# A minibinder on the helical face of a PRD domain-containing protein

The binder covered a mostly helical surface of a PRD domain-containing protein from Micrococcales, where hydrophobic side chains lay among charged ones beside an exposed loop. It was a 64-residue minibinder with two helices and a C-terminal tail.

Target sequence: MDPTLQERLDIFRAMPAVPDEAVDLVAAELTRLDPAQTLTDDQAGSFVSHAVNALARLSAGDVSVEAPSDTVYQQVRDEDPQAEERARAFVERVQARLGRALPEAELKFITIHFAALAQHTRKEHP

Starting binder: MKELDEMTARELIDFLNDLRKEIKKATGEIAKKYGLSRLEEFAIASQISMSMFEKILRNVMLSR

All structures here were modeled, so every effect on binding is a prediction and none a measurement. Each variant was built on, and compared with, the best design so far, called the parent. Swaps always refer to the binder.

## The edges and the second helix

The first variant combined R10Y, L39M, E54D and M61I. On the target, the original residues touched Gln119, the Ile11/Met15 patch, His50 and Phe109, and Ser69, respectively; binder Glu54 also paired with target Arg57. The variant was predicted to lose affinity. It had no reliable pose, so no single swap could be blamed.

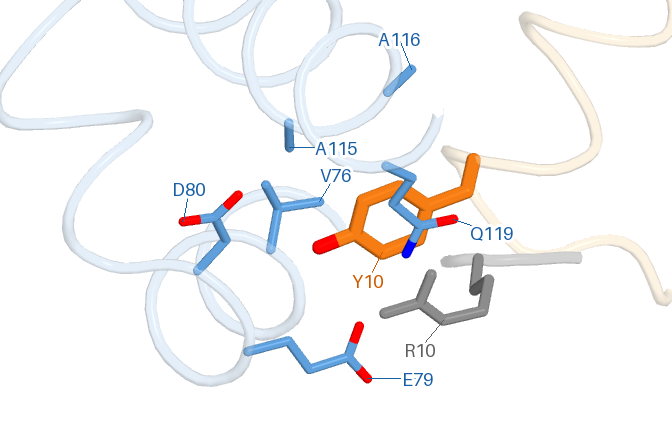
R10Y near target Glu79 and Gln119, with the old side chain gray, the new one orange and target residues blue. Dashes in these pictures mark polar contacts in a single prediction; the discussion ignores those that don't recur across predictions.

Next came R38Y, L39F, F53D and L57A. Binder Arg38 formed a salt bridge with target Glu7, Leu39 met target Ile11 and Met15, and Phe53 and Leu57 both covered target Phe109 and Ile112. The computed verdict was detrimental, and the binder's placement was uncertain. Putting a carboxylate against a hydrophobic patch while trimming its neighbor was a plausible cause.

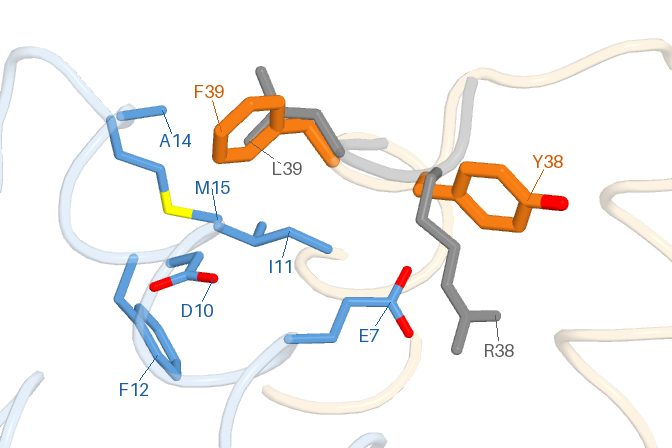
L39F and R38Y, laid onto the parent's pose, near target Glu7, Ile11 and Met15.

## The first helix and the facing groove

L12P replaced a leucine resting on target Val72. According to the prediction, this variant bound worse than the parent. No dependable complex emerged; proline lacks a backbone NH and probably disturbed the first helix.

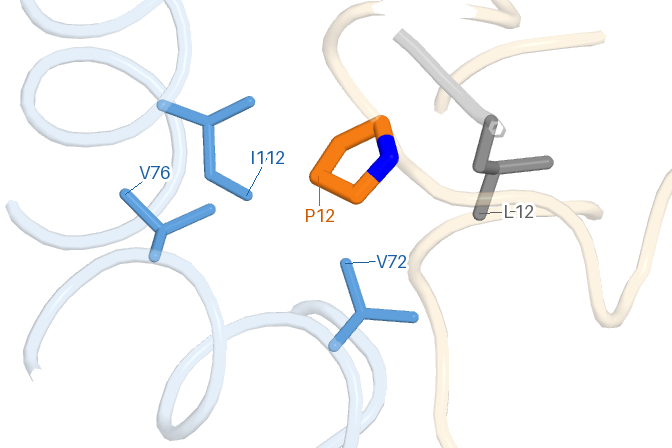
L12P beside target Val72, Val76 and Ile112.

R20F replaced an arginine that touched target Ser46 and hydrogen-bonded to the backbone of target Asp42, close to the like charge of target Arg8. The variant was predicted to gain a great deal of affinity and became the parent. The ring lay against target Asp42, Gly45 and Ser46. Relief of charge repulsion was a likely reason, with a possible contribution from covering that shallow surface.

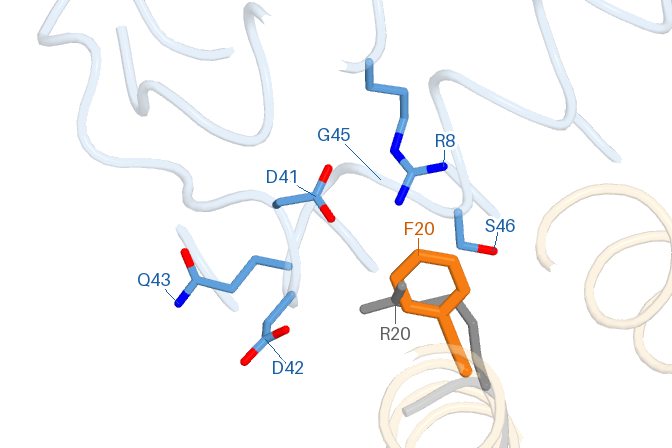
R20F among target Arg8, Asp42, Gly45 and Ser46.

S46Y enlarged a second-helix serine that hydrogen-bonded to target Arg8 and Ser49 and touched target Phe12. The modeled verdict was strongly detrimental. The tyrosine reached target Phe12 and Ser49 and bonded to Asn53, but both original hydrogen bonds were gone. The site apparently suited a small polar group better than a ring.

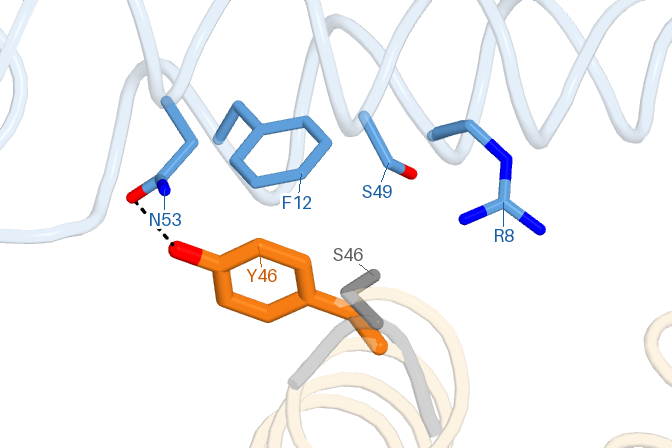
S46Y among target Arg8, Phe12, Ser49 and Asn53.

A9L, K21P, F42E and A43Q came together. Binder Ala9 met target Gln75, Lys21 touched target Asp42, Phe42 lay across target Glu7, Arg8 and Ile11, and Ala43 grazed target Met15. This variant was predicted to bind far worse than the parent, and its pose was unresolved. A proline within a helix and a glutamate beside target Glu7 were both suspects.

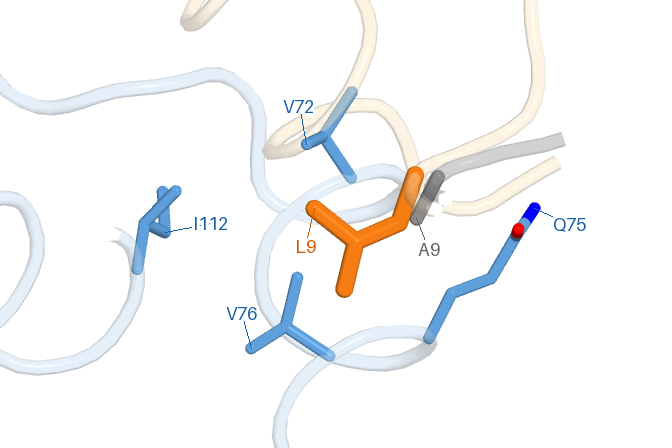
A9L, laid onto the parent's pose, near target Val72, Gln75 and Val76.

Another variant carried I13L, K24L, F42L and E54Q. Binder Ile13 sat on target Ile112 and Ala116, and Lys24 formed salt bridges with target Asp41 and Asp42. Binder Phe42 covered target Ile11, while Glu54 bonded to target His50 and Arg57. The variant was expected to lose much of its affinity. With no trustworthy pose, the lost salt bridges were only a candidate explanation.

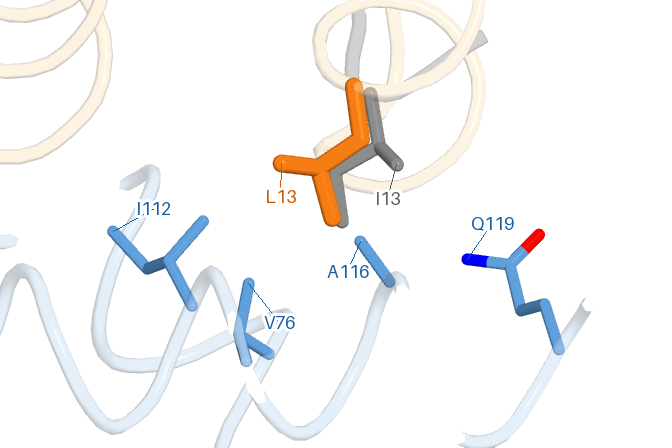
I13L, laid onto the parent's pose, near target Ile112, Ala116 and Gln119.

## The Phe109 patch and the tail

N17S, E54M, R58Q and L62V followed. Binder Asn17 skimmed target Ala116 and His120, Arg58 paired with target Glu66, and Leu62 had no stable partner. Binder Glu54 lay on target His50 and Phe109, paired with target Arg57 but near the like-charged Glu106. The computed verdict was beneficial, and all four swaps were carried forward.

Binder Met54 kept the His50 and Phe109 contacts without a charge, and Gln58 bonded to the target's Glu66 backbone and reached Phe109. Binder Val62 settled on target Thr71 and Val72, while Ser17 stayed marginal. Better nonpolar coverage may have helped, though no swap was isolated.

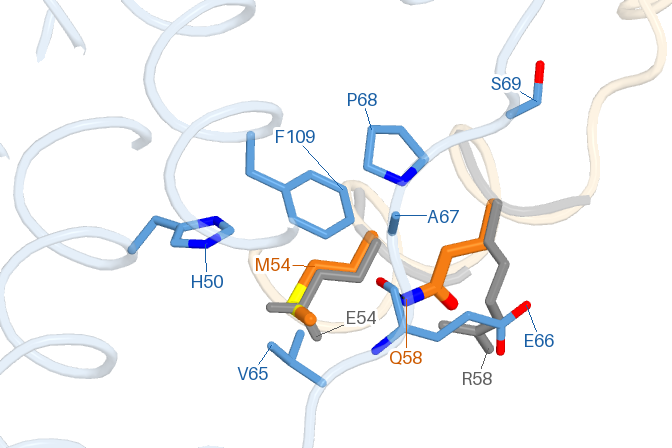
E54M and R58Q near target His50, Glu66 and Phe109.

M61N changed a tail methionine that by then had no lasting target contact. According to the prediction, it bound about as well as the parent, which was retained. Binder Asn61 hydrogen-bonded to target Thr71, and Val62 gained contacts with target Thr71 and Gln75, but Leu12 left target Val72. These changes may have offset each other.

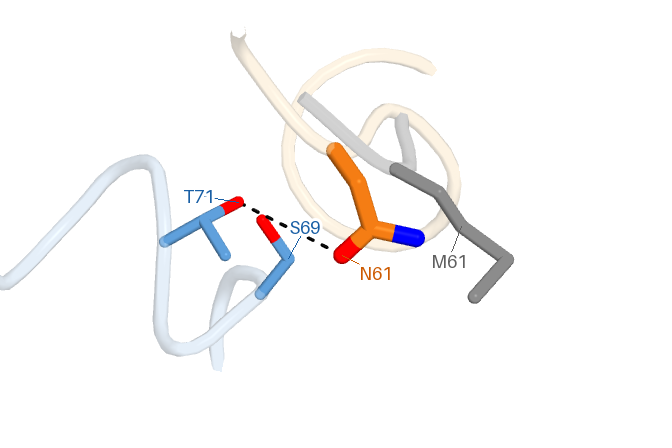
M61N beside target Ser69 and Thr71.

## Along the second helix

A9D, R38Y, F42L and L57Y altered the binder's contacts with target Gln75, Glu7, Ile11 and the Phe109/Ile112 patch, respectively. Binder Leu57 also made a backbone hydrogen bond with target Ser69. The variant was predicted to lose affinity heavily and had no credible placement. A new charge at position 9, the lost salt bridge or crowding at 57 could each have contributed.

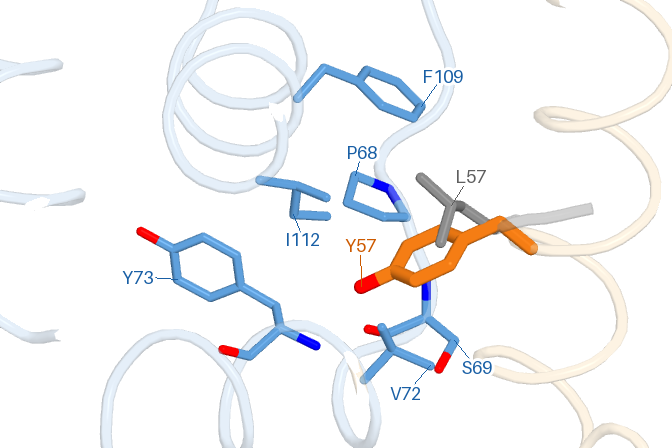
L57Y, laid onto the parent's pose, near target Ser69, Phe109 and Ile112.

R10N, L39H, M50A and F53Y were then combined. Binder Arg10 lay near target Arg122, Leu39 grazed target Ile11, Met50 covered target His50 and Asn53, and Phe53 met target His50, Phe109 and His113. The modeled verdict was detrimental. Binder Asn10 bonded to target Gln119, His39 touched target Ile11, and Tyr53 kept the ring's contacts while bonding to the target's Phe109 backbone. Binder Ala50, however, reached nothing steadily, and that gap perhaps outweighed the new bonds.

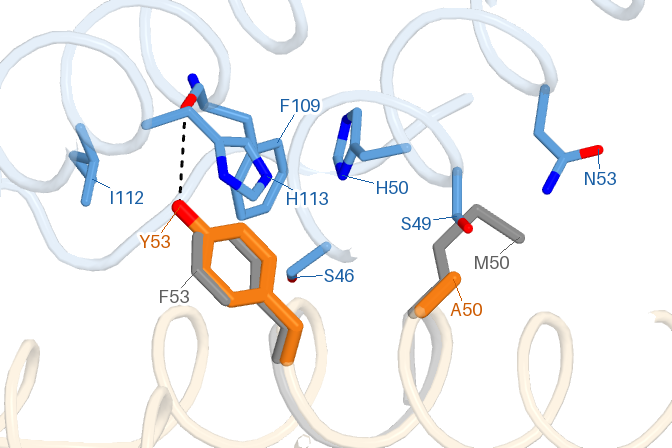
F53Y and M50A near target His50, Asn53, Phe109 and His113.

F42L on its own replaced the ring lying over target Glu7, Arg8 and Ile11. Its predicted binding was essentially the parent's, and it was not kept. The leucine met target Arg8, Ile11 and Phe12, suggesting that an aliphatic side chain sufficed. This swap alone was therefore unlikely to explain the earlier losses that included it.

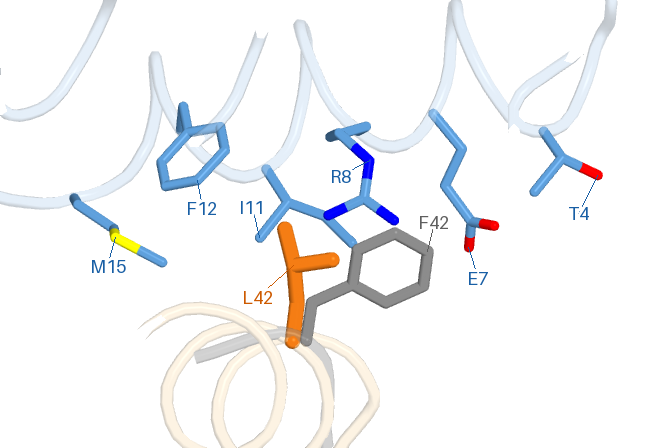
F42L among target Glu7, Arg8, Ile11 and Phe12.

L12E, R38M, F53Y and M54E changed the binder's leucine on target Val72, its arginine paired with target Glu7, and two residues over target His50 and Phe109. The variant was expected to lose affinity sharply, and no pose could be trusted. Two carboxylates placed against largely nonpolar surfaces may have been costly.

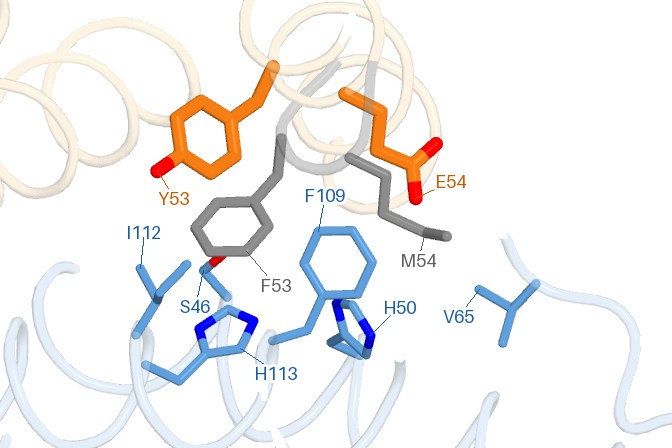
M54E and F53Y, laid onto the parent's pose, near target His50, Phe109 and His113.

R38V, M54K, L57A and V60L involved the salt bridge to target Glu7, two side chains on target Phe109, and a valine whose backbone bonded to target Ser69. The computed verdict was strongly detrimental, with the binding geometry left uncertain. Stripping hydrophobic cover from target Phe109 and bringing lysine near target Arg57 were possible causes.

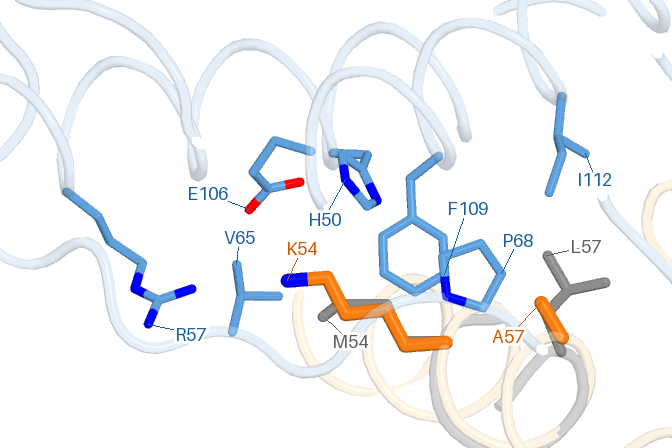
L57A and M54K near target His50, Arg57, Phe109 and Ile112.

## The tail and the periphery

M1G, L39K, V60T and M61N came next. Binder Met1 and Met61 had no steady partners, Leu39 brushed target Ile11, and Val60 bonded through its backbone to target Ser69. According to the prediction, this variant bound better than the parent, and it took over that role.

The first three positions behaved as before, while binder Asn61 bonded to target Thr71 and the tail's contacts shifted as they had with M61N alone. Binder Met50 also reached target Ser49. Since M61N had been neutral by itself, the gain presumably involved the other swaps, but the contacts did not clearly explain it.

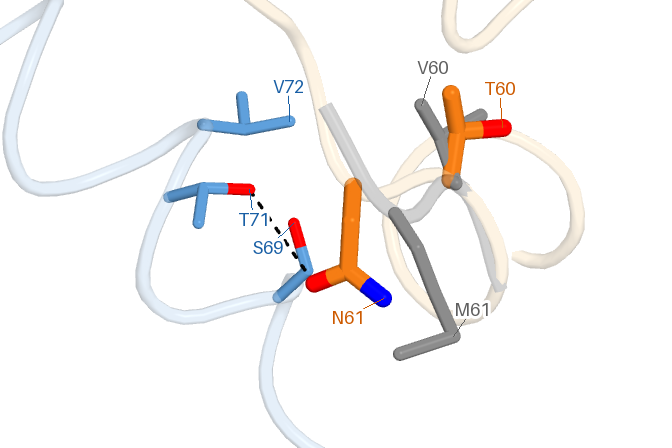
V60T and M61N beside target Ser69, Thr71 and Val72.

S17L, F20A, Q58R and V62P changed binder residues that respectively grazed target Asp42, covered target Asp42, Gly45 and Ser46, met target Glu66 and Phe109, and rested on target Thr71, Val72 and Gln75. The variant was predicted to keep roughly the same affinity, and the parent stayed. Binder Leu17 and Ala20 made only faint contacts, Arg58 regained its salt bridge with target Glu66, and Pro62 remained on target Thr71 and Val72. Either these swaps compensated for the lost ring, or removing arginine had been the main benefit at position 20.

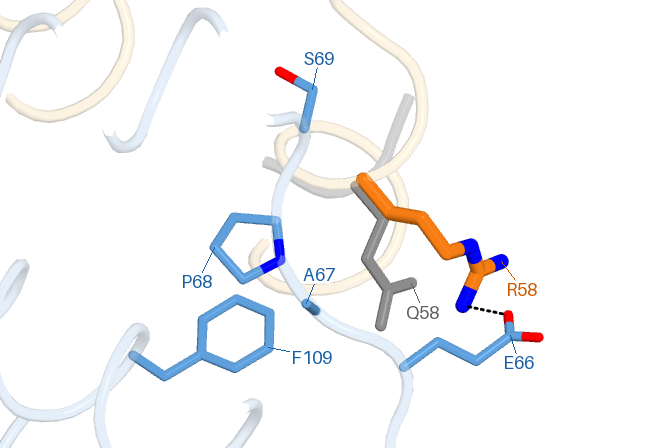
Q58R near target Glu66 and Phe109.

R10I, K21Q, L57F and V62K were tried together. Binder Arg10 by then paired with target Glu79 and bonded to target Gln119, and Lys21 touched target Asp42. Binder Leu57 covered target Phe109 and Ile112, and Val62 lay along target Thr71, Val72 and Gln75. The modeled verdict was detrimental. Binder Ile10 lost its polar bonds, Gln21 kept its contact, Phe57 traded target Phe109 for Val72, and Lys62 touched only target Ser69. Neighboring tail hydrogen bonds also vanished, so a loosened tail and the lost salt bridge were likely contributors.

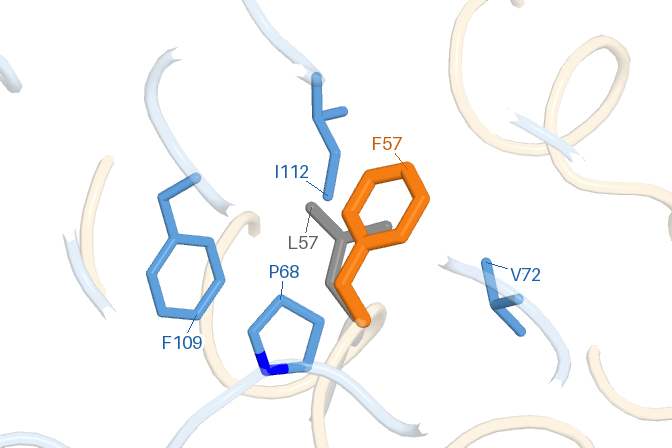
L57F among target Pro68, Val72, Phe109 and Ile112.

## The assembled interface

The best design carried M1G, N17S, R20F, L39K, E54M, R58Q, V60T, M61N and L62V. It was predicted to bind far better than the start, with a confidently modeled interface.

Final binder: GKELDEMTARELIDFLSDLFKEIKKATGEIAKKYGLSRKEEFAIASQISMSMFMKILQNTNVSR

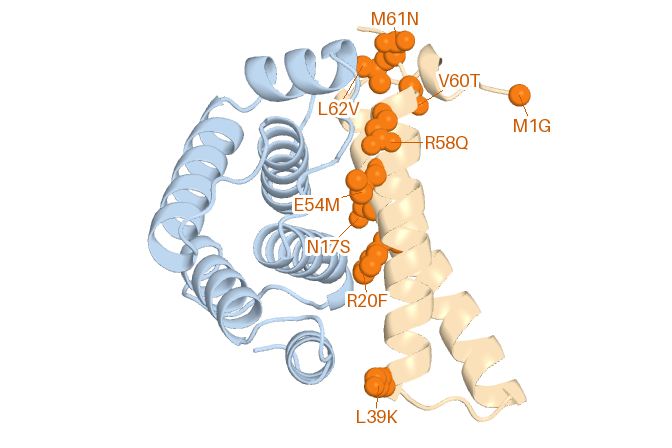
The final complex, with the target pale blue, the binder pale orange and the changed side chains as orange spheres.

The clearest preferences came from single swaps. The predictions favored phenylalanine over arginine at binder position 20, near target Arg8, and a small hydrogen-bonding serine at 46. Position 42 accepted either phenylalanine or leucine over target Ile11.

Less directly, they favored hydrophobic cover from binder Ile13, Met50, Phe53, Met54 and Leu57 across target His50, Phe109, Ile112 and His113. Binder Arg10, Lys24 and Arg38 supplied salt bridges to target Glu79, Asp41/Asp42 and Glu7, and every variant that replaced one fared worse, though always alongside other swaps. The tail suited a compact nonpolar residue at 62, with hydrogen bonds along target Ser69, Thr71 and Gln75.

The predictions argued against proline in the first helix, a bulky ring at 46 and, more tentatively, charges on the hydrophobic patch or resizing binder Met50 or Leu57. Extra hydrogen bonds alone did not ensure better predicted binding.